The target is the C-type lectin domain of human lymphocyte antigen 75.

Target sequence: IEGSEYWFVADLHLNYEEAVLYCASNHSFLATITSFVGLKAIKNKIANISGDGQKWWIRISEWPIDDHFTYSRYPWHRFPVTFGEECLYMSAKTWLIDLGKPTDCSTKLPFICE

Starting minibinder: SVLDQLLDVLIAKDRRAALDEVERRHRLNDDEKLQARNIREAVDIMDDPNPSEEDQRRLGGLFMVIRKNARILRELERQ

The predicted pose of the binder on its target:
Amino acid sequence: IEGSEYWFVADLHLNYEEAVLYCASNHSFLATITSFVGLKAIKNKIANISGDGQKWWIRISEWPIDDHFTYSRYPWHRFPVTFGEECLYMSAKTWLIDLGKPTDCSTKLPFICE
Amino acid sequence: SVLDQLLDVLIAKDRRAALDEVERRHRLNDDEKLQARNIREAVDIMDDPNPSEEDQRRLGGLFMVIRKNARILRELERQ
């Protein structure tokens, strides 16, 4: 994946918080998926490294402004939500990303820095 | 499309029934099943009249994931 942008840390399994700190201590960040092209490349790479079933820690950000326009009719802002530590992961079993349950965030997984 | 029908669950009057109907009418693939699972968890919290702080944090994360995954599914349709 445009190799210089992402580090796939396969040989060290850390929980979510540890993975965040590891990336930070190496002048990087836990990887965030910002484009569909990037997503496909990352999914293909983790499949090659570890097969389809291995989960990898990542972060999420909103995609650009057109998400706002396309999805404005849904009730995202009408329900009480708070923000805090939520752990996100992906695997090659699907093209999607997923949210770990709170107890799952302690699981040691490989992770991606950018 | 199935993607729009899944998201439209969030604006339905009876959200659980709407999701059940989408799942009944369609054979969802693995990607769509993951999206539906996250939507069902979100609906359970949305329907709770007194959600805990943990539920509110969970719902925030679920909304972000549902939005991101909806974009991914739409891009896959375009491919």
């Amino acid at each position: 994946i445009e190799g210089s942008e992402y580090w796939f840390v396969a040989d060290l399994h850390l929980n979510y918080e540890e993975a965040v700190l590891y990336c930070a201590s190496n002048h990087s960040f836990l990887a965030t998926i910002t484009s569909f092209v990037g997503l496909k490349a990352i999914k293909n790479k983790i499949a090659n490294i570890s097969g389809d079933g291995q989960k990898w820690w990542i972060r999420i950000s909103e995609w650009p402004i057109d998400d706002h326009f396309t999805y404005s009719r849904y009730p995202w802002h009408r329900f009480p939500v708070t923000f805090g530590e939520e752990c996100l992961y992906m695997s090659a079993k699907t093209w999607l990303i997923d949210l770990g349950k709170p107890t799952d965030c302690s699981t040691k997984l490989p992770f991606i820095c950018e | 499309s199935v993607l729009d029908q899944l998201l439209d669950v969030l604006i339905a009057k009876d959200r659980r029934a709407a999701l059940d109907e989408v799942e009944r009418r369609h054979r969802l693939n693995d990607d769509e099943k993951l999206q539906a699972r996250n939507i069902r968890e979100a609906v359970d919290i949305m329907d709770d009249p007194n959600p805990s702080e943990e539920d509110q944090r969970r719902l925030g994360g679920l909304f972000m994931v549902i939005r991101k995954n909806a974009r991914i599914l739409r891009e896959l349709e375009r491919q």

All structures and binding outcomes here were computed, and none was measured in an experiment.

## Trial 1: Position 63

The starting design served as the first reference. On binder helix 4, the change was Phe63 to Asn, replacing a ring that rested against target Trp76, Phe79 and Val81. Predicted affinity stayed about level, and the change was dropped. Asn63 lost Val81 but hydrogen-bonded to target Tyr74, possibly offsetting the smaller hydrophobic surface.

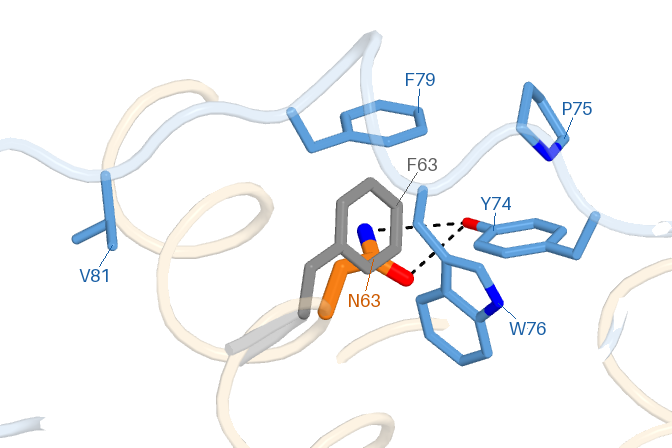
Phe63 to Asn, with the old side chain gray, the new one orange, and target residues including Tyr74, Trp76 and Phe79 blue. Throughout, dashed lines are the polar contacts of just the one model drawn; the text counts only contacts that most of the models share.

## Trial 2: Positions 31, 68 and 71

Asp31 to Asn on helix 3 came with Lys68 to Phe and Arg71 to Gly on helix 4. Asp31 had touched target Thr94, Trp95 and Leu96. Lys68 lay against target Ile33, Ile60, Trp63 and Ile97 while hydrogen-bonding to the target backbone, and Arg71 formed a salt bridge with target Asp66.

The design ranked about the same, so the reference stood. Asn31 retained a hydrogen bond to the Trp95 backbone, Phe68 occupied the lysine's hydrophobic site, and Gly71 gave up the salt bridge. Gains and losses may have cancelled.

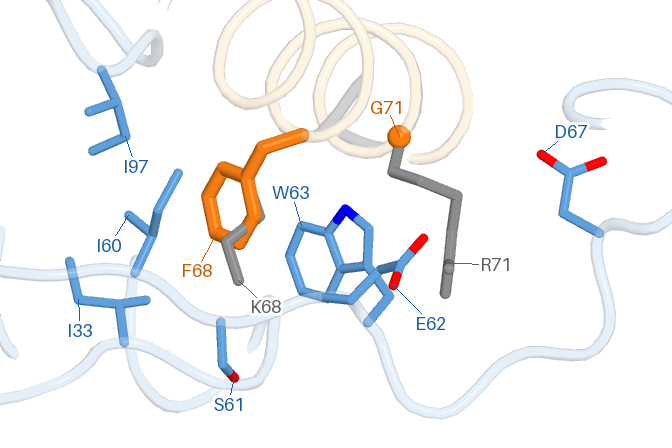
Lys68 to Phe and Arg71 to Gly, with target Ile33, Ile60, Trp63 and Ile97.

## Trial 3: Position 38

Asn38 to Gln lengthened a helix 3 side chain that hydrogen-bonded to target Asp98. Predicted affinity rose slightly, and this became the reference. Gln38 kept that bond and added one to the backbone of target Ile97, probably because the extra methylene let its amide reach farther.

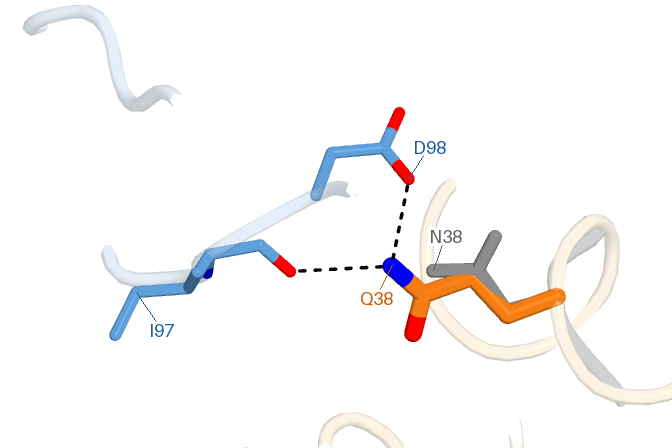
Asn38 to Gln, with target Ile97 and Asp98.

## Trial 4: Positions 11, 54 and 57

The changes were Ile11 to Gly on helix 1, and Glu54 to Trp and Arg57 to Leu on helix 4. Ile11 had contacted target Tyr74, Glu54 grazed target Pro102, and Arg57 touched target Gly84 while its backbone hydrogen-bonded to target Thr82.

The modelled interaction got weaker, and the set was discarded. Trp54 settled against Pro102, but Gly11 had no lasting contact and Leu57 met Thr82 without the hydrogen bond. Either loss, or glycine loosening the helix, could have contributed.

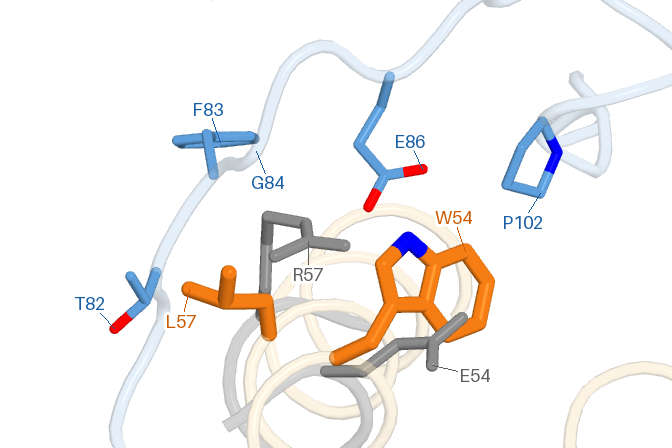
Arg57 to Leu and Glu54 to Trp, with target Thr82, Gly84 and Pro102.

## Trial 5: Positions 56, 63 and 69

Helix 4 received Gln56 to Gly, Phe63 to Glu and Asn69 to Leu. Gln56 had lain along target Pro80 to Thr82, and Phe63 against the target's Trp76 patch. Asn69 touched target Leu96 and hydrogen-bonded to the backbone of target Ile97.

This design ranked far worse and was rejected. It could not be placed reliably on the target, so its contacts are unknown. Plausible causes include a charge in a hydrophobic patch, a more flexible helix and the missing amide at position 69.

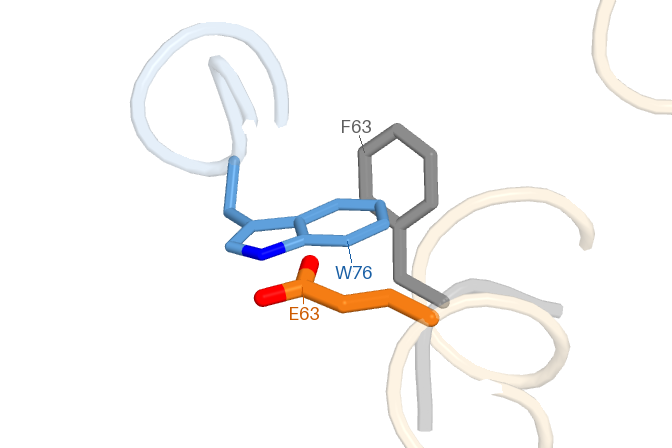
Phe63 to Glu near target Trp76, with the old binder laid onto the new pose.

## Trial 6: Position 73

Leu73 to Met altered a helix 4 contact with target Leu96. Predicted affinity fell, so leucine stayed. Met73 still touched Leu96, and the contacts offer no clear explanation.

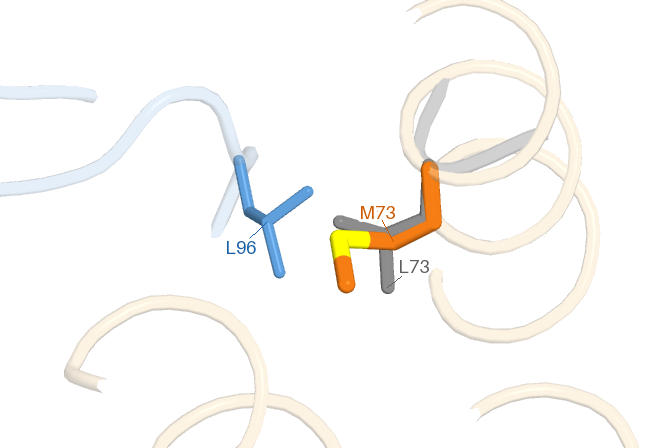
Leu73 to Met, with target Leu96.

## Trial 7: Position 69

Asn69 to Ile replaced the amide beside target Leu96 and Ile97 with a branched hydrocarbon. The modelled interaction became much weaker, and the reference was kept. No trustworthy binding arrangement emerged. Isoleucine's side chain cannot hydrogen-bond to the Ile97 backbone, which suggests that this bond helped position the binder.

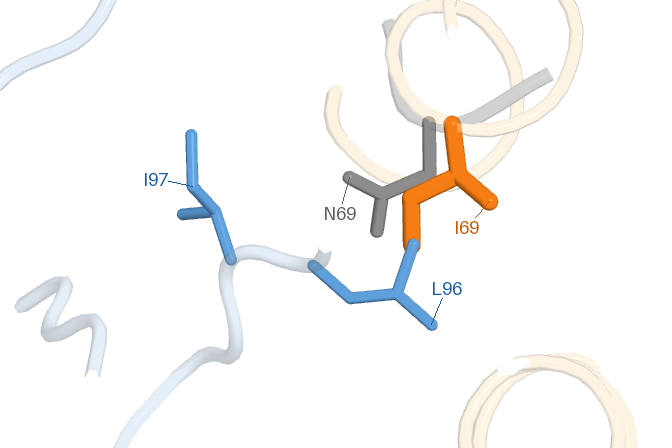
Asn69 to Ile, with target Leu96 and Ile97.

## Trial 8: Positions 31, 61 and 68

Asp31 to Asn and Lys68 to Phe returned, now with Gly61 to Ala on helix 4. In the reference, Asp31 contacted target Thr94 to Leu96, Lys68 met target Ile60 and the Ser61 backbone, and Gly61 only brushed target Glu86 and Leu99.

Predicted affinity rose, and all three changes entered the reference. Asn31 preserved the bond to the target Trp95 backbone, Ala61 rested on Glu86, and Phe68 nestled among target Ile33, Ile60, Trp63 and Ile97. An aromatic ring plausibly suits that pocket, and alanine favors helices. Still, no change can take sole credit: unlike trial 2, this design had Ala61, Arg71 and Gln38.

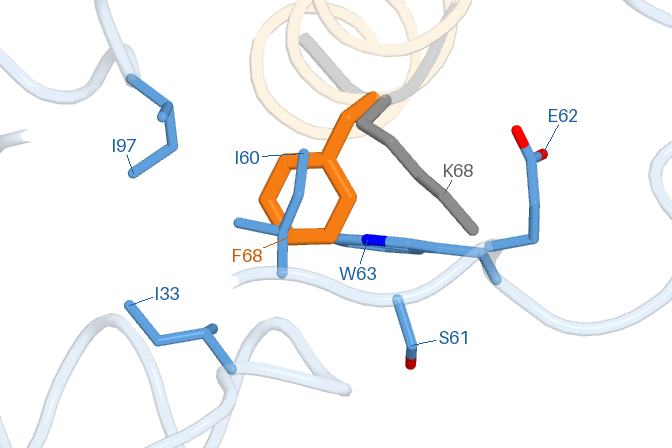
Lys68 to Phe, with target Ile33, Ile60, Trp63 and Ile97.

## Trial 9: Positions 43, 71 and 72

Val43 to Ala on helix 3 accompanied Arg71 to Gly and Ile72 to Val on helix 4. Val43 had no persistent target contact, Arg71 now touched only target Trp63, and Ile72 sat among target Phe36, Leu39, Trp95 and Leu96.

Ranking slightly better, this design became the reference. Val72 kept the same hydrophobic partners, Gly71 skimmed target Ile65 and Asp66, and Ala43 remained unengaged. These contacts do not account for the gain.

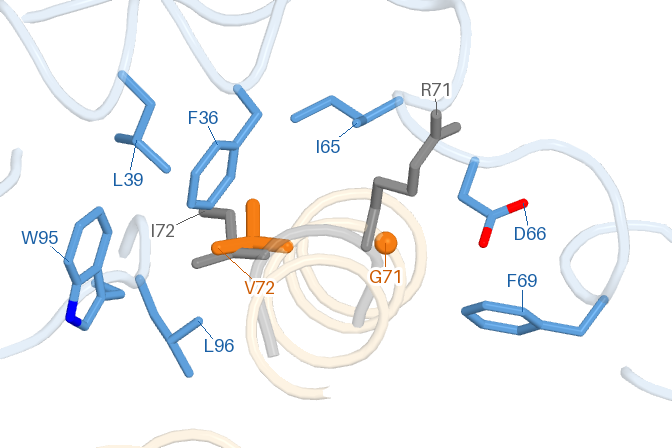
Ile72 to Val and Arg71 to Gly, with target Phe36, Leu39, Asp66 and Trp95.

## Trial 10: Position 7

Leu7 to Val shortened a helix 1 residue lying against target Tyr74 and Trp76. The ranking hardly moved, and leucine was retained. Val7 held both contacts and also met target Phe69, so either aliphatic side chain seemed adequate.

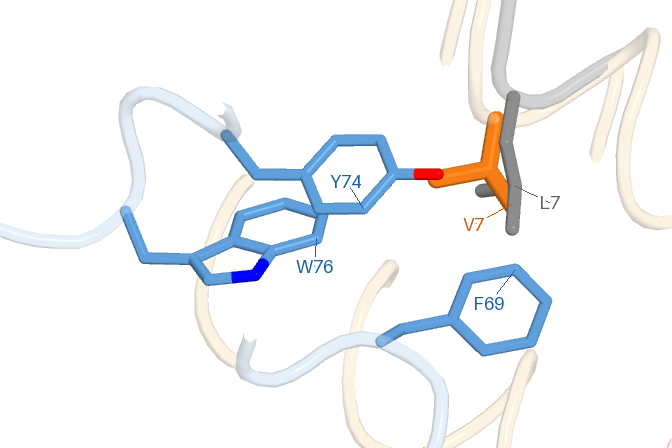
Leu7 to Val, with target Phe69, Tyr74 and Trp76.

## Trial 11: Positions 16, 60 and 73

Arg16 to Ala on helix 2 joined Gly60 to Gln and Leu73 to Met on helix 4. Arg16 lacked a stable target partner, Gly60 grazed target Phe79 and Val81, and Leu73 touched target Leu96.

Predicted affinity was essentially unchanged, and none was kept. Gln60 leaned on Phe79 and Met73 remained on Leu96. The other changes, or the newer reference, may have masked methionine's earlier cost.

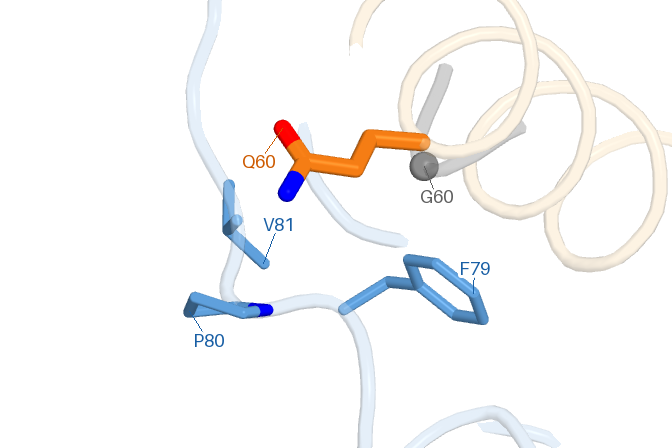
Gly60 to Gln, with target Phe79, Pro80 and Val81.

## Trial 12: Position 69

Asn69 to Val put a small hydrophobic side chain where asparagine touched target Leu96 and bonded to the Ile97 backbone. Predicted affinity fell sharply, so asparagine stayed. Val69 still contacted Leu96, but the hydrogen bond was gone. Leucine, isoleucine and valine all lack a polar side chain, making that bond the likeliest common factor.

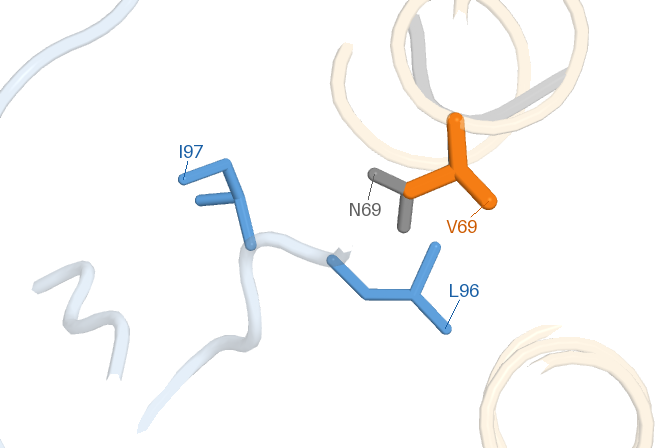
Asn69 to Val, with target Leu96 and Ile97.

## Trial 13: Position 58

Arg58 to Tyr changed a helix 4 residue that touched target Leu99 and hydrogen-bonded to the backbone of target Gly100. The modelled interaction got slightly stronger, giving a new reference. Tyr58 lost the bond but lay against Leu99 and target Lys101. Its ring may suit their aliphatic portions while avoiding a positive charge beside the lysine.

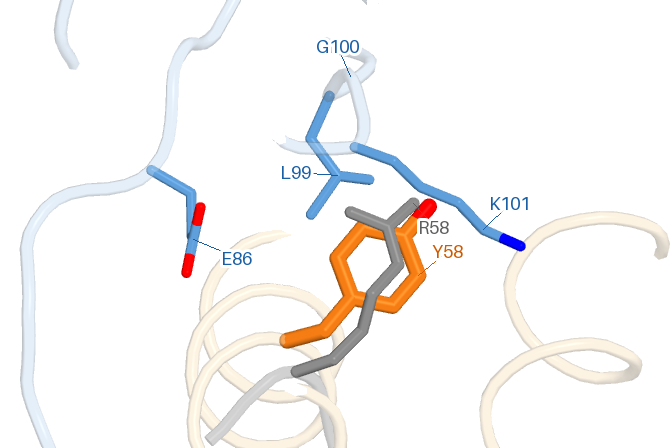
Arg58 to Tyr, with target Leu99, Gly100 and Lys101.

## Trial 14: Positions 54, 56 and 64

Glu54 to Arg, Gln56 to Arg and Met64 to Lys made helix 4 more positive. The old residues had contacted target Pro102, Pro80 to Thr82, and Ile60, respectively. The design ranked roughly level with the reference and was not adopted. Those contacts persisted, and Lys64 added a hydrogen bond to the Ile60 backbone. None of the new charges formed a salt bridge, perhaps explaining the flat result.

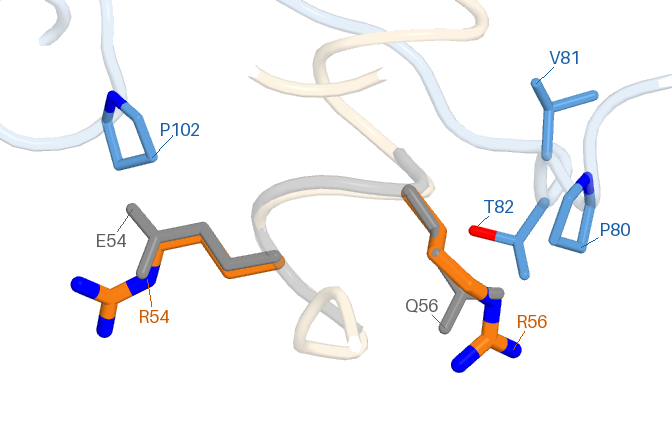
Gln56 to Arg and Glu54 to Arg, with target Pro80, Val81, Thr82 and Pro102.

## Trial 15: Position 56

Gln56 to Arg was tried alone, at the contact with target Pro80, Val81 and Thr82. Predicted affinity held about steady, and glutamine stayed. Arg56 made the same backbone-to-backbone hydrogen bond with Thr82, which probably depends little on the side chain.

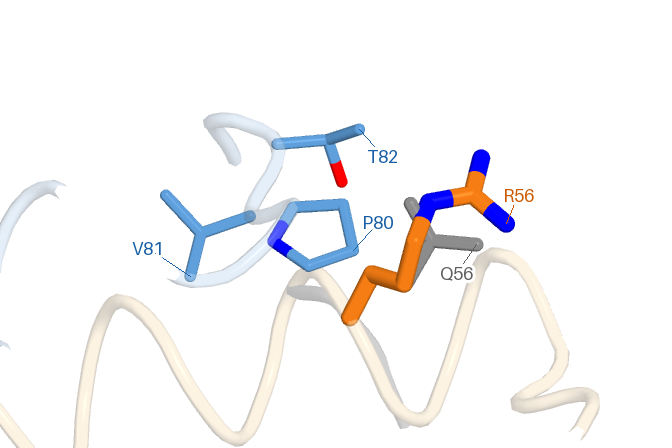
Gln56 to Arg, with target Pro80, Val81 and Thr82.

## Trial 16: Position 57

Arg57 to Thr replaced a residue whose backbone hydrogen-bonded to target Thr82. The modelled interaction was about as strong as before, leaving the reference in place. Thr57 only brushed target Thr82, Glu85 and Glu86, suggesting that the bond was dispensable here.

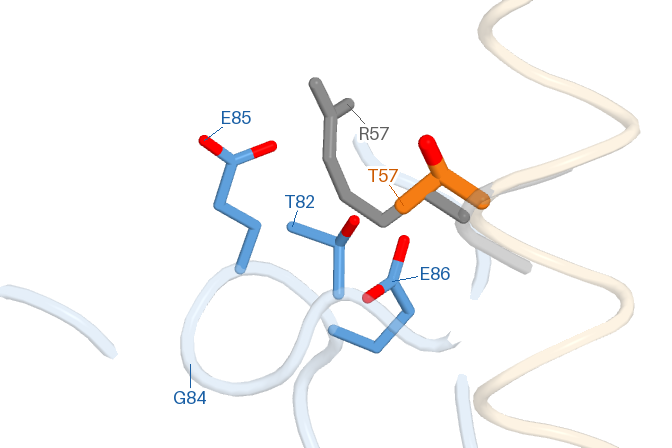
Arg57 to Thr, with target Thr82, Glu85 and Glu86.

## What the predictions favor

The best design came from trial 13 and ranked far better than the start. It carried Asp31 to Asn, Asn38 to Gln, Val43 to Ala, Arg58 to Tyr, Gly61 to Ala, Lys68 to Phe, Arg71 to Gly and Ile72 to Val.

Final sequence: SVLDQLLDVLIAKDRRAALDEVERRHRLNDNEKLQARQIREAADIMDDPNPSEEDQRYLGALFMVIRFNAGVLRELERQ

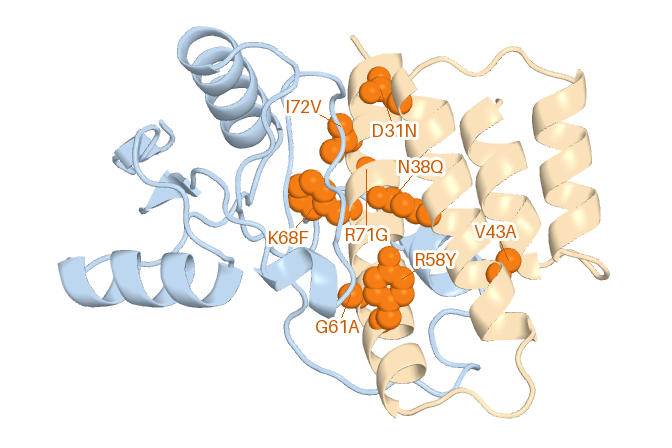
The final complex, with the target pale blue, the binder pale orange, and side chains that differ from the start as orange spheres.

The predictions favor binder amides that hydrogen-bond to the target loop from Trp95 to Asp98. Asn69 has the strongest support, Gln38 added a little, and Asn31 preserved an existing bond.

Around these, they favor hydrophobic contact: binder Phe68 in the target's Ile33, Ile60, Trp63 and Ile97 pocket, and binder Val72, Leu73 and Leu76 across target Phe36, Trp95 and Leu96. Phe68 and Val72 arrived with other changes, so their individual worth is uncertain. Tyrosine is slightly preferred to arginine at binder position 58, while aliphatic residues at 7, 10 and 11 cover target Tyr74 to Trp76.

Above all, the predictions argue against a hydrophobic replacement for binder Asn69. Methionine at 73 and extra positive charge at 54, 56 and 64 brought no benefit, and glycine at 11 and glutamate at 63 remain suspect, though neither was tested alone.